The target is a leucine-rich repeat-containing N-terminal plant-type domain-containing protein from Crotalaria pallida: MGLFLFLQWLLFFAAHLANALNPSIPNDALSLFTFKRFVSSDPLNLLSEWSEKASENLCSWHGVTCGGAGILSSRVTALNVTGLGGGELAPSVGDLSELRVLSIPGNMFSGEIPASLGKLRRLKVLELQGDNILGRVPNEMGYLQPLSFVNLSCNALSGSIPSELYAFTLGHE

The starting design is a 73-residue minibinder: MEEERLIIILGNIDYKGFLDIVDSIYEHPEVIELKIKGNKAKLKFKNGALALVEHDPETQIVTIEFIRPKKKQ

Predicted complex (target, then binder):
């Protein structure tokens, strides 16, 4: 599994570089497909609909919620997945720029919380409880101004809360 | 008066870890008051914001609730 996840990280960086060379349009389907690539086991076959061929049906994929109207109707605003069998939380989730809810408890995800989650400027709810996540809470989480609920219990996290998260009590800058 | 909240739930935190969390918040220069009673702590900030920290010794869960007045815009 180490080699599998290492190869998925290499593919993510290659896709990220390609996207940086042509960054004009958000691609939520690509971000979610990369999320699926970081999943090492899906015993309940929950993500079977997540495919490149079905990317036009993104808003009907299991666990995926899109906005209700206007330009948000094609953008992912919530991701709710439970019951996967392992892997790591892909940094590509940080590219879901309209995401308001990320709820992925109980998936046996390992590794660290990716710093890219600090890019989710609209995120209100983060639930990662009941996974195998380790390491520290990244400082970049302190940049999530609308964040109102974070559950990180039942993991293997270490260290203290970054002081950047106290910025909520001080307001903006 | 409207308020905004941030709730953070952490697990696998013993009492020393709870005290470390409280101390790290208290070291911030905008904190003007700290009260600790048993497994609960309350910190007041100059701007009227609060941090409420509670440790559950049975579950080893720490809950942190930051509360601030909502800014008008």
């Amino acid at each position: 599994m180490g080699l599998f996840l290492f190869l998925q990280w290499l593919l993510f960086f290659a896709a990220h570089l390609a996207n940086a060379l042509n960054p004009s349009i958000p691609n939520d389907a690509l971000s979610l497909f990369t999320f699926k690539r970081f999943v090492s086991s899906d015993p309940l076959n929950l993500l079977s609909e997540w495919s490149e061929k079905a990317s036009e049906n993104l808003c009907s994929w299991h666990g995926v919620t899109c906005g209700g109207a206007g330009i948000l109707s094609s953008r992912v605003t919530a991701l709710n997945v439970t019951g996967l069998g392992g892997g790591e939380l892909a940094p590509s989730v940080g590219d879901l720029s309209e995401l308001r809810v990320l709820s992925i408890p109980g998936n046996m995800f390992s590794g660290e919380i990716p710093a890219s989650l600090g890019k989710l400027r609209r995120l209100k709810v983060l639930e990662l409880q009941g996974d195998n996540i380790l390491g520290r809470v990244p400082n970049e989480m302190g940049y999530l101004q609308p964040l109102s609920f974070v559950n990180l219990s039942c993991n293997a996290l270490s260290g203290s809360i970054p002081s950047e998260l106290y910025a909520f009590t001080l307001g903006h800058e | 008066m409207e308020e905004e909240r941030l709730i953070i739930i952490l697990g696998n935190i013993d009492y020393k870890g709870f005290l470390d969390i409280v101390d790290s918040i208290y070291e911030h220069p905008e904190v003007i008051e700290l009260k600790i009673k048993g497994n609960k702590a309350k910190l007041k900030f100059k701007n009227g914001a609060l941090a409420l920290v509670e440790h559950d010794p049975e579950t080893q869960i720490v809950t942190i609730e930051f509360i601030r007045p909502k800014k008008k815009q």

At the site, the binder's first strand pairs with the target's backbone from Ser148 to Leu152. Its first helix and later strands meet a helical stretch of the target bearing Tyr166, Phe168, Thr169 and Leu170. Residues numbered above 73 always belong to the target, and the others named here belong to the binder.

All structures and binding changes are computed predictions, not experimental observations. Each step mutates the baseline, the best design up to that point.

Step 1. Binder Ile64, in the fifth strand, only grazes target Ile161. Compared with the baseline, does the I64Y version have improved binding?

Result: Yes, predicted binding improves, and I64Y is carried forward. Tyr64 rests against Ile161, as binder Ile8 and Phe66 now do too, although Ser24 loses its hydrogen bond to target Tyr166. The larger ring probably fills a gap beside the nonpolar Ile161.

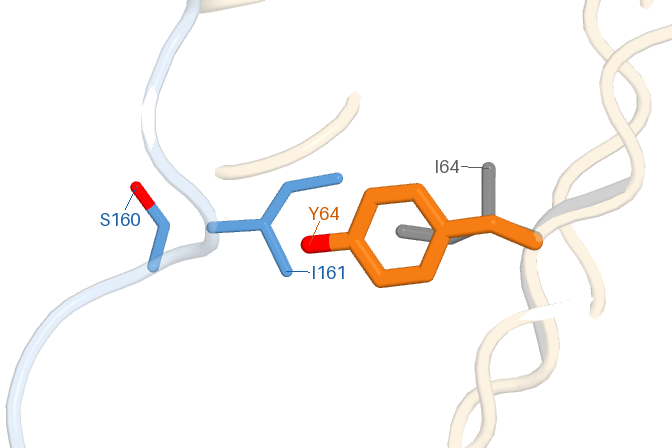
I64Y is shown with the old side chain in gray, the new one in orange, and target Ser160 and Ile161 in blue. Only one of the repeated predictions is pictured each time, with dashes for its possible hydrogen bonds; some don't hold up in repeat predictions, and the text doesn't count them.

Step 2. Binder Leu6, in the first strand, lies against target Leu147, Ser148 and Phe168. Is it correct to say that the L6E variant outperforms the baseline?

Result: Incorrect; it is predicted to underperform by a wide margin. Glu6 touches Ser148 and Thr169 and hydrogen-bonds to His172, but it leaves Leu147 and Phe168, and the binder shifts on the target. A charged group seems poorly suited to the space between these two hydrophobic residues.

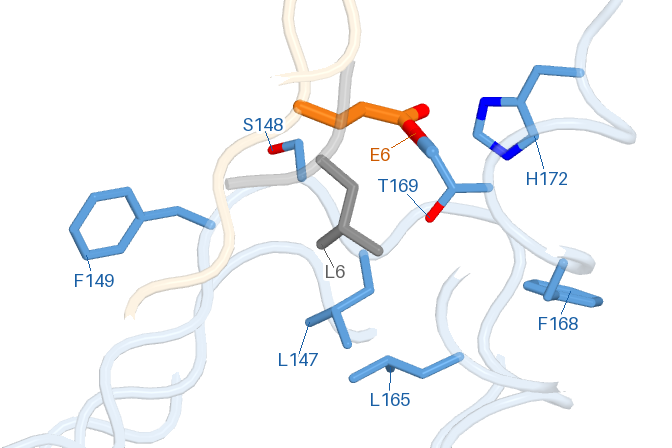
L6E is shown with target Leu147, Ser148, Phe168, Thr169 and His172.

Step 3. Binder Ile25, in the first helix, leans on target Tyr166. Would you estimate that I25Q improves, impairs or maintains binding?

Result: It likely impairs binding severely. Gln25 still meets Tyr166, but binder Ile8 and Phe66 lose contact with target Ile161. A polar amide is presumably a poorer partner for the aromatic ring than isoleucine's hydrocarbon.

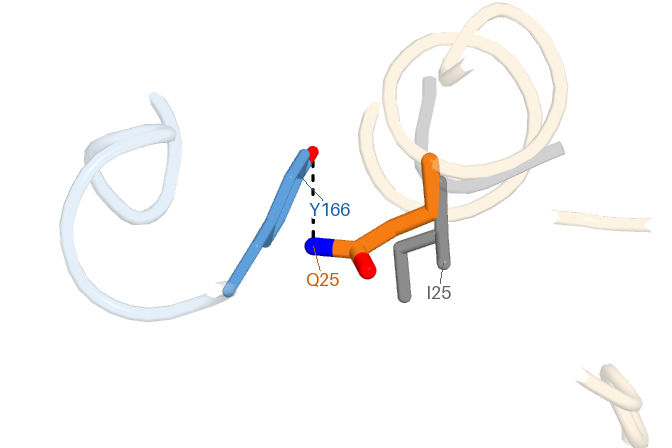
I25Q is shown beside target Tyr166.

Step 4. Binder Ser24, in the same helix, now only brushes target Tyr166. What effect does S24D have on affinity for the target?

Result: Predicted affinity increases, and S24D joins the baseline. Asp24 hydrogen-bonds to target Ser160, and binder Arg68 gains contact with Thr169. The carboxylate may reach a polar partner that the shorter serine cannot.

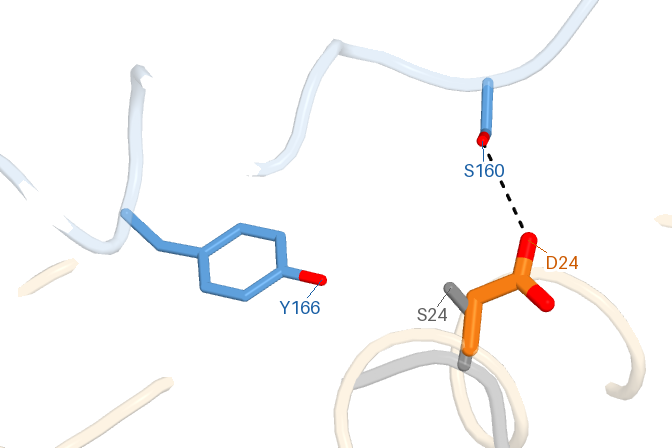
S24D is shown with target Ser160 and Tyr166.

Step 5. The baseline still has Ile25 against target Tyr166. Does the I25Y version have improved binding?

Result: No, predicted binding declines sharply. Tyr25 also touches Tyr166, so the contacts do not explain the loss. The bulky, hydroxyl-tipped ring may fit less well than a compact aliphatic group.

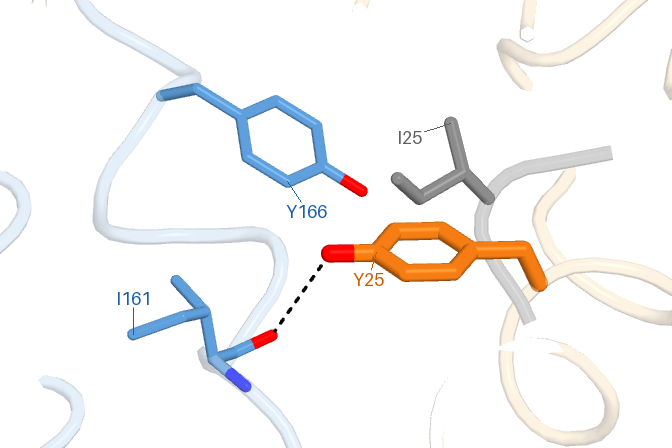
I25Y is shown with target Ile161 and Tyr166.

Step 6. I25E places an acid at that same contact with target Tyr166. Is it correct to say that this variant outperforms the baseline?

Result: Incorrect; its modelled binding is far weaker. Glu25 keeps the contact and adds a hydrogen bond to Tyr166. That bond probably cannot repay the cost of partly withdrawing a charge from water.

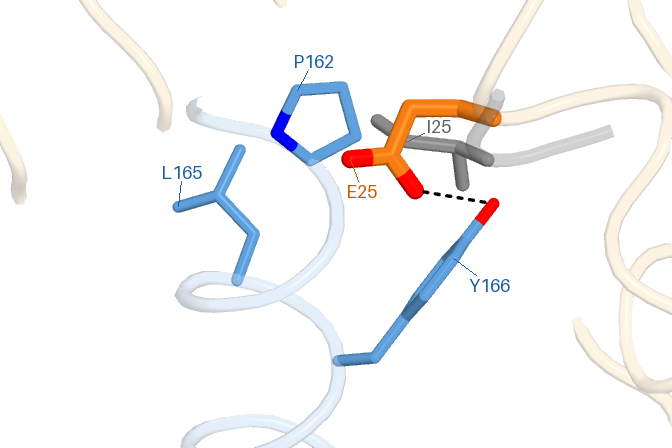
I25E is shown with target Pro162, Leu165 and Tyr166.

Step 7. Binder Glu30, in a loop, touches target Leu170. Is E30Y likely to improve, impair or maintain binding?

Result: It is predicted to impair binding. Tyr30 finds no lasting partner on the target, and binder His28 loses contact with Tyr166. A ring might seem a good match for leucine, but here it apparently cannot settle against Leu170.

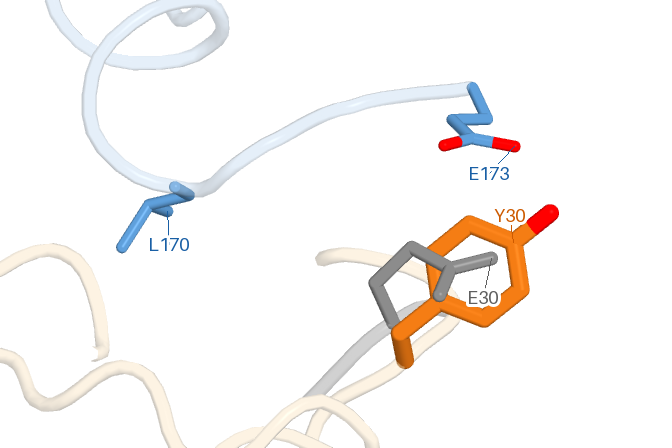
E30Y is shown with target Leu170 and Glu173.

Step 8. Binder His28, in the first helix, rests on target Tyr166. How does H28D affect affinity?

Result: There is no discernible effect on computed affinity, so the baseline keeps His28. Asp28 hydrogen-bonds to target His172. Nearby contacts rearrange, with binder Leu6 reaching Tyr166 as Ile25 leaves it, for example, and the gains and losses may cancel.

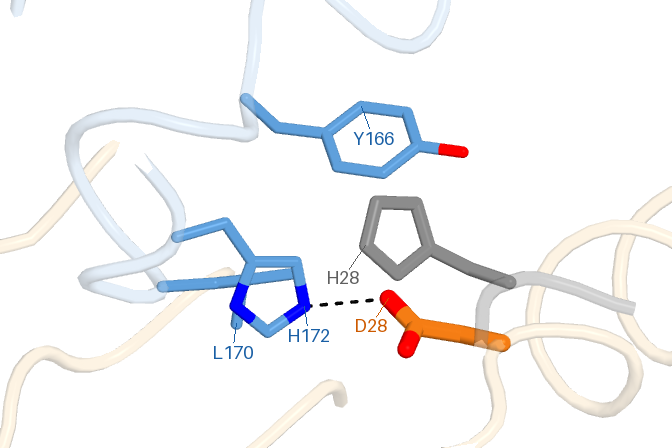
H28D is shown with target Tyr166, Leu170 and His172.

Step 9. Binder Leu10, in the first strand, contacts target Leu152 and Ile161, while loop residue Pro29 has no stable contact. Does the version with L10F and P29L have improved binding?

Result: Yes, predicted binding improves, and both mutations are kept. Phe10 retains the old partners and adds Leu157, Gly159 and Ser160, while Leu29 reaches Leu170. Binder Ile8 also gains target Leu165, and Ile21 gains Ser160. Both mutations plausibly bury more nonpolar surface, but this step cannot divide the credit.

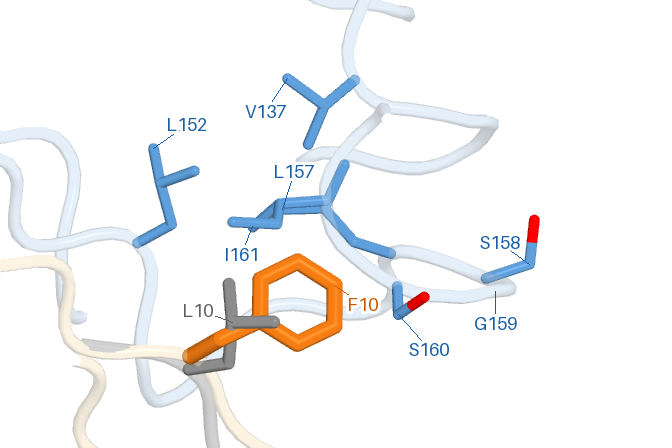
L10F is shown with target Leu152, Leu157, Gly159, Ser160 and Ile161.

Step 10. Binder Ile9, in the first strand, touches target Phe149 and Asn151 and forms backbone hydrogen bonds with Val150 and Leu152. Is it correct to say that I9A outperforms the baseline?

Result: Incorrect; it is expected to underperform badly. Ala9 keeps the backbone bonds and the Asn151 contact but no longer reaches Phe149. Strand pairing evidently needs support from a side chain large enough to cover that ring.

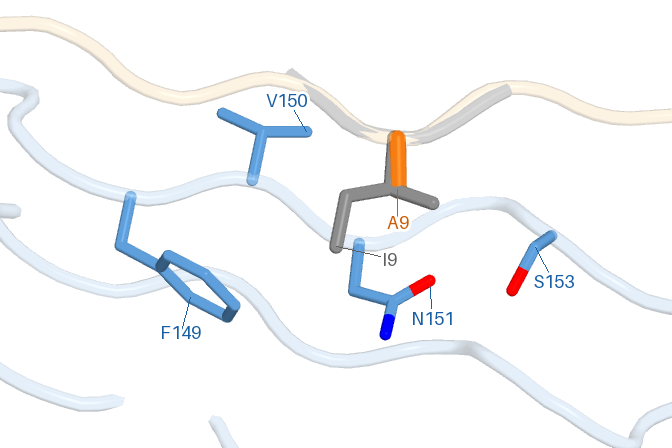
I9A is shown with target Phe149, Val150 and Asn151.

Step 11. Binder Ile21, in the first helix, sits against target Ser160. Would you estimate that I21S improves, impairs or maintains binding?

Result: It likely impairs binding. Ser21 makes no persistent target contact, and binder Asp24 loses the hydrogen bond it makes to Tyr166 in the current baseline. Isoleucine's bulk may help seat the helix.

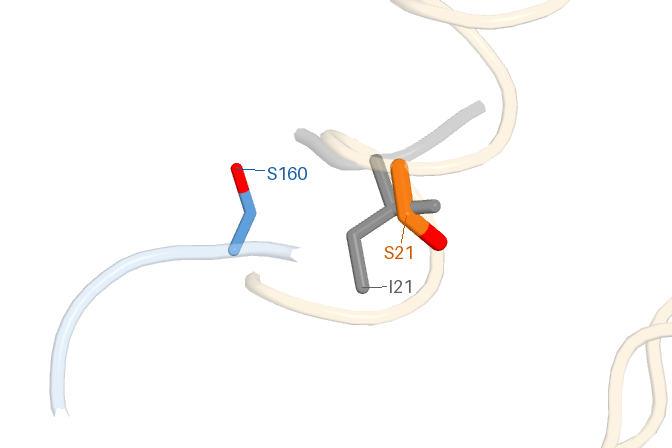
I21S is shown beside target Ser160.

Step 12. In the binder's first strand, Leu6 meets target Leu147, Ser148 and Phe168, and Ile8 meets Val150, Ile161 and Leu165. What effect do L6V and I8G together have on affinity?

Result: Predicted affinity decreases greatly. Val6 touches Ser148 and Thr169, Gly8 scarcely reaches Val150, and the binder shifts, with Phe10 losing several partners. The smaller residues probably hollow out the hydrophobic interface, and glycine may loosen the strand, though neither mutation can be blamed alone.

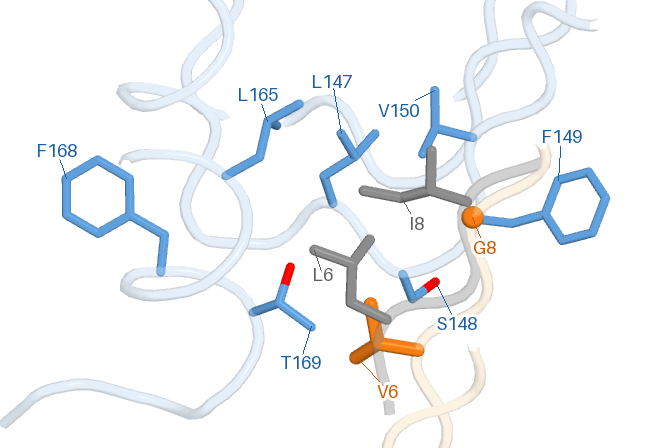
L6V and I8G are shown with target Leu147, Val150, Leu165 and Phe168.

Step 13. Binder Phe10 spans target Leu152, Leu157 and Gly159 to Ile161, while Asp24 touches and hydrogen-bonds to Tyr166. Does restoring the starting residues with F10L and D24S improve binding?

Result: No, predicted binding is on a par, and the baseline stands. Leu10 touches only Leu152 and Ser160, but Ser24 preserves the Tyr166 interactions and binder Tyr64 gains a hydrogen bond to the backbone of Ile161. This variant differs from the step 1 design only by P29L, which suggests that Leu29 brings a benefit of its own.

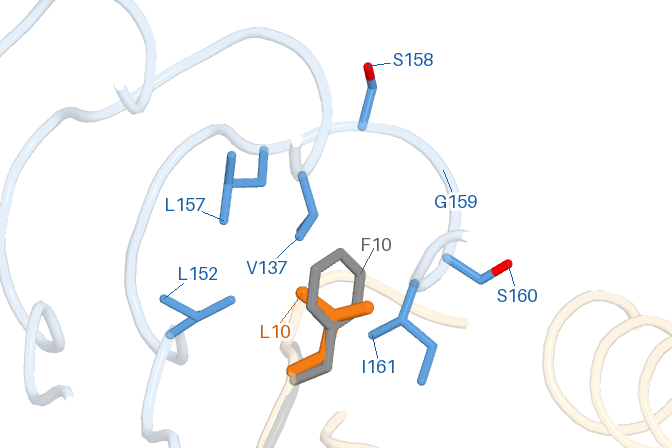
F10L is shown with target Leu152, Leu157, Ser160 and Ile161.

Step 14. Binder Ile25 rests on target Tyr166, and Leu29, in the following loop, on Leu170. Is it correct to say that the variant with I25M and L29W outperforms the baseline?

Result: Incorrect; it is predicted to underperform. Met25 stays on Tyr166 and Trp29 spreads across Tyr166, Ala167 and Leu170, but binder Asp24 loses its hydrogen bond and Leu6 leaves Phe168. Either replacement might disturb the fit of its neighbours.

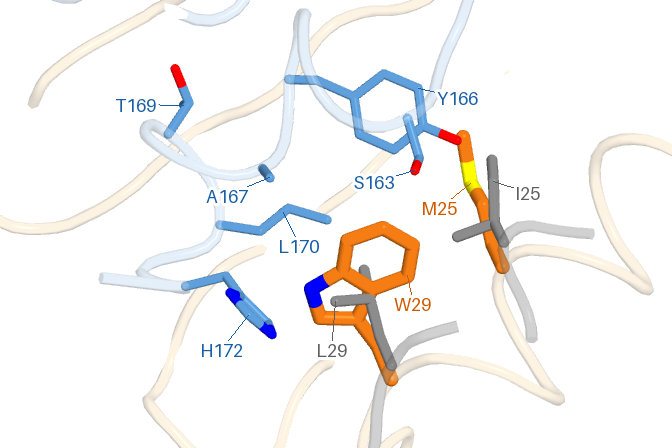
L29W and I25M are shown with target Tyr166, Ala167 and Leu170.

Step 15. Binder Arg5, in the first strand, skims target Leu147, Ser148 and Phe168, while Ile25 contacts Tyr166. Are R5L and I25V together likely to improve, impair or maintain binding?

Result: They are expected to impair it. Leu5 remains at the fringe of Leu147 and Ser148, and Val25 still touches Tyr166, but again binder Leu6 leaves Phe168 and Asp24 loses its hydrogen bond. Valine may be too small, although its effect cannot be separated from that of removing the arginine.

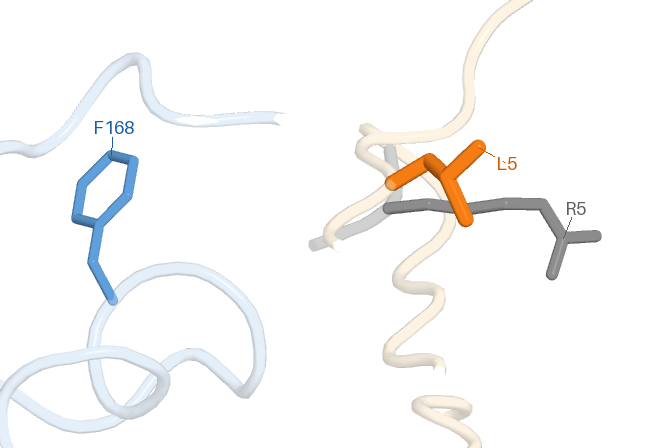
R5L is shown beside target Phe168.

Step 16. Binder Ile8, in the first strand, nestles among target Val150, Ile161 and Leu165. How does I8Y affect affinity?

Result: Computed affinity decreases steeply. The variant cannot be placed reliably on the target, so its contacts are unknown. Tyrosine may simply be too large and polar for this hydrophobic space.

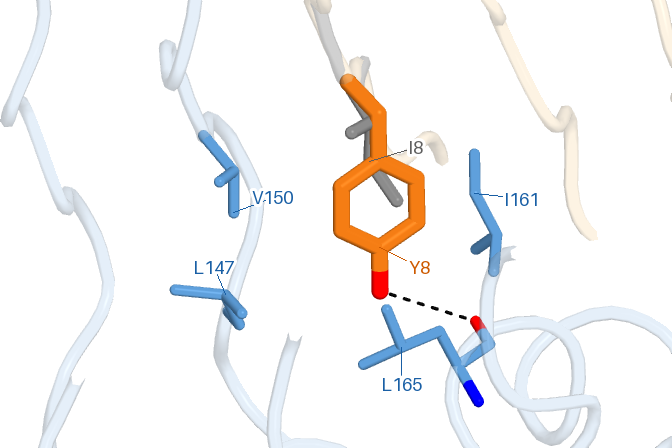
I8Y is shown with target Leu147, Val150, Ile161 and Leu165.

Step 17. Binder Leu6 still lies against target Leu147, Ser148 and Phe168. Compared with the baseline, does the L6N version have improved binding?

Result: No, predicted binding declines greatly. Asn6 hydrogen-bonds to the backbone of Leu147 and touches Thr169, but gives up Phe168. Since neutral asparagine fares poorly just as glutamate does, lost hydrophobic packing is a likelier cause than charge alone.

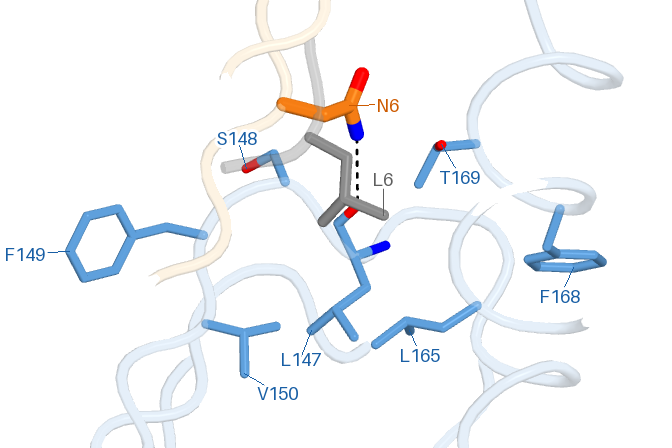
L6N is shown with target Leu147, Ser148, Phe168 and Thr169.

Step 18. Binder Ile7, in the first strand, pairs with the backbone of target Ser148 and Val150 and touches Phe149. Arg68, in the fifth, hydrogen-bonds to the backbone of Phe168 and lies against Phe168 and Gly171. Is it correct to say that the variant with I7Y and R68M outperforms the baseline?

Result: Incorrect; it is predicted to fall far short. Tyr7 keeps the same partners, whereas Met68 moves to Thr169 and Leu170 without the hydrogen bond. Losing that anchor is a plausible cause, but a poor fit of Tyr7 cannot be excluded.

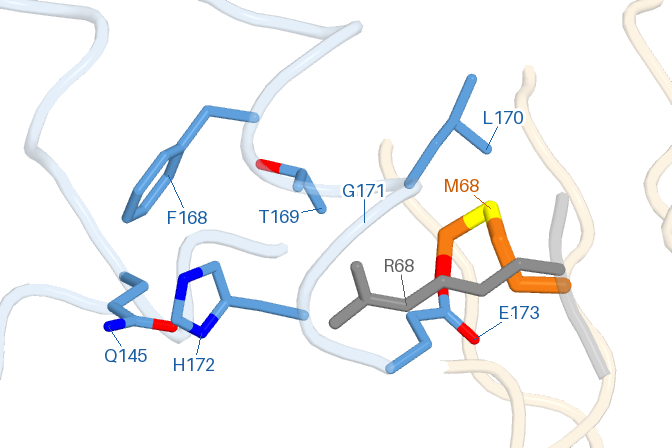
R68M is shown with target Phe168, Thr169, Leu170 and Gly171.

The best design overall is the one from step 9. It carries L10F, S24D, P29L and I64Y, has a confidently modelled interface, and is predicted to bind far better than the start.

Its sequence is: MEEERLIIIFGNIDYKGFLDIVDDIYEHLEVIELKIKGNKAKLKFKNGALALVEHDPETQIVTYEFIRPKKKQ

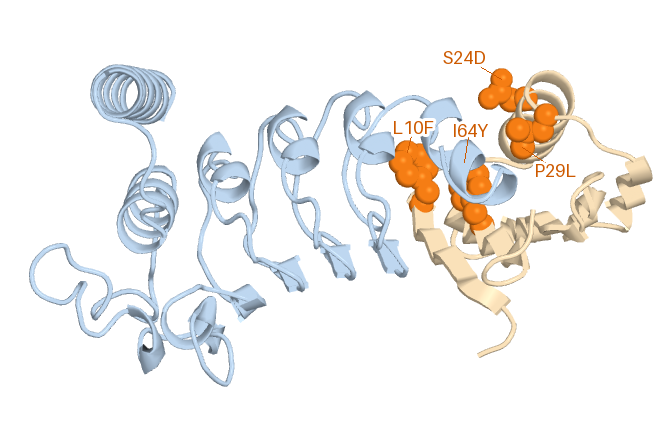
The final complex is shown with the target in pale blue, the binder in pale orange, and the side chains that differ from the start as orange spheres.

For this target, the predictions favor a binder strand that pairs with Ser148, Val150 and Leu152 and carries well-fitted hydrophobic side chains. Binder Leu6 covers target Leu147 and Phe168, Ile8 fits among Val150, Ile161 and Leu165, and Ile9 covers Phe149. Beside this strand, they favor Tyr64 against target Ile161, Ile21 against Ser160, Leu29 against Leu170, and isoleucine over every alternative tried at position 25, against Tyr166. Binder Phe66 and Arg68 hold the region around target Phe168, though the first is never varied and the second never alone. There is more latitude at position 28, which accepts histidine or aspartate, and at positions 10 and 24, where leucine with serine does about as well as phenylalanine with aspartate once Leu29 is present.

The predictions disfavor polar replacements at binder positions 6 and 25, even ones that add a hydrogen bond. They also argue against trimming the hydrophobic side chains at 9, at 21, or at 6 and 8 together, and against tyrosine at 8, 25 or 30.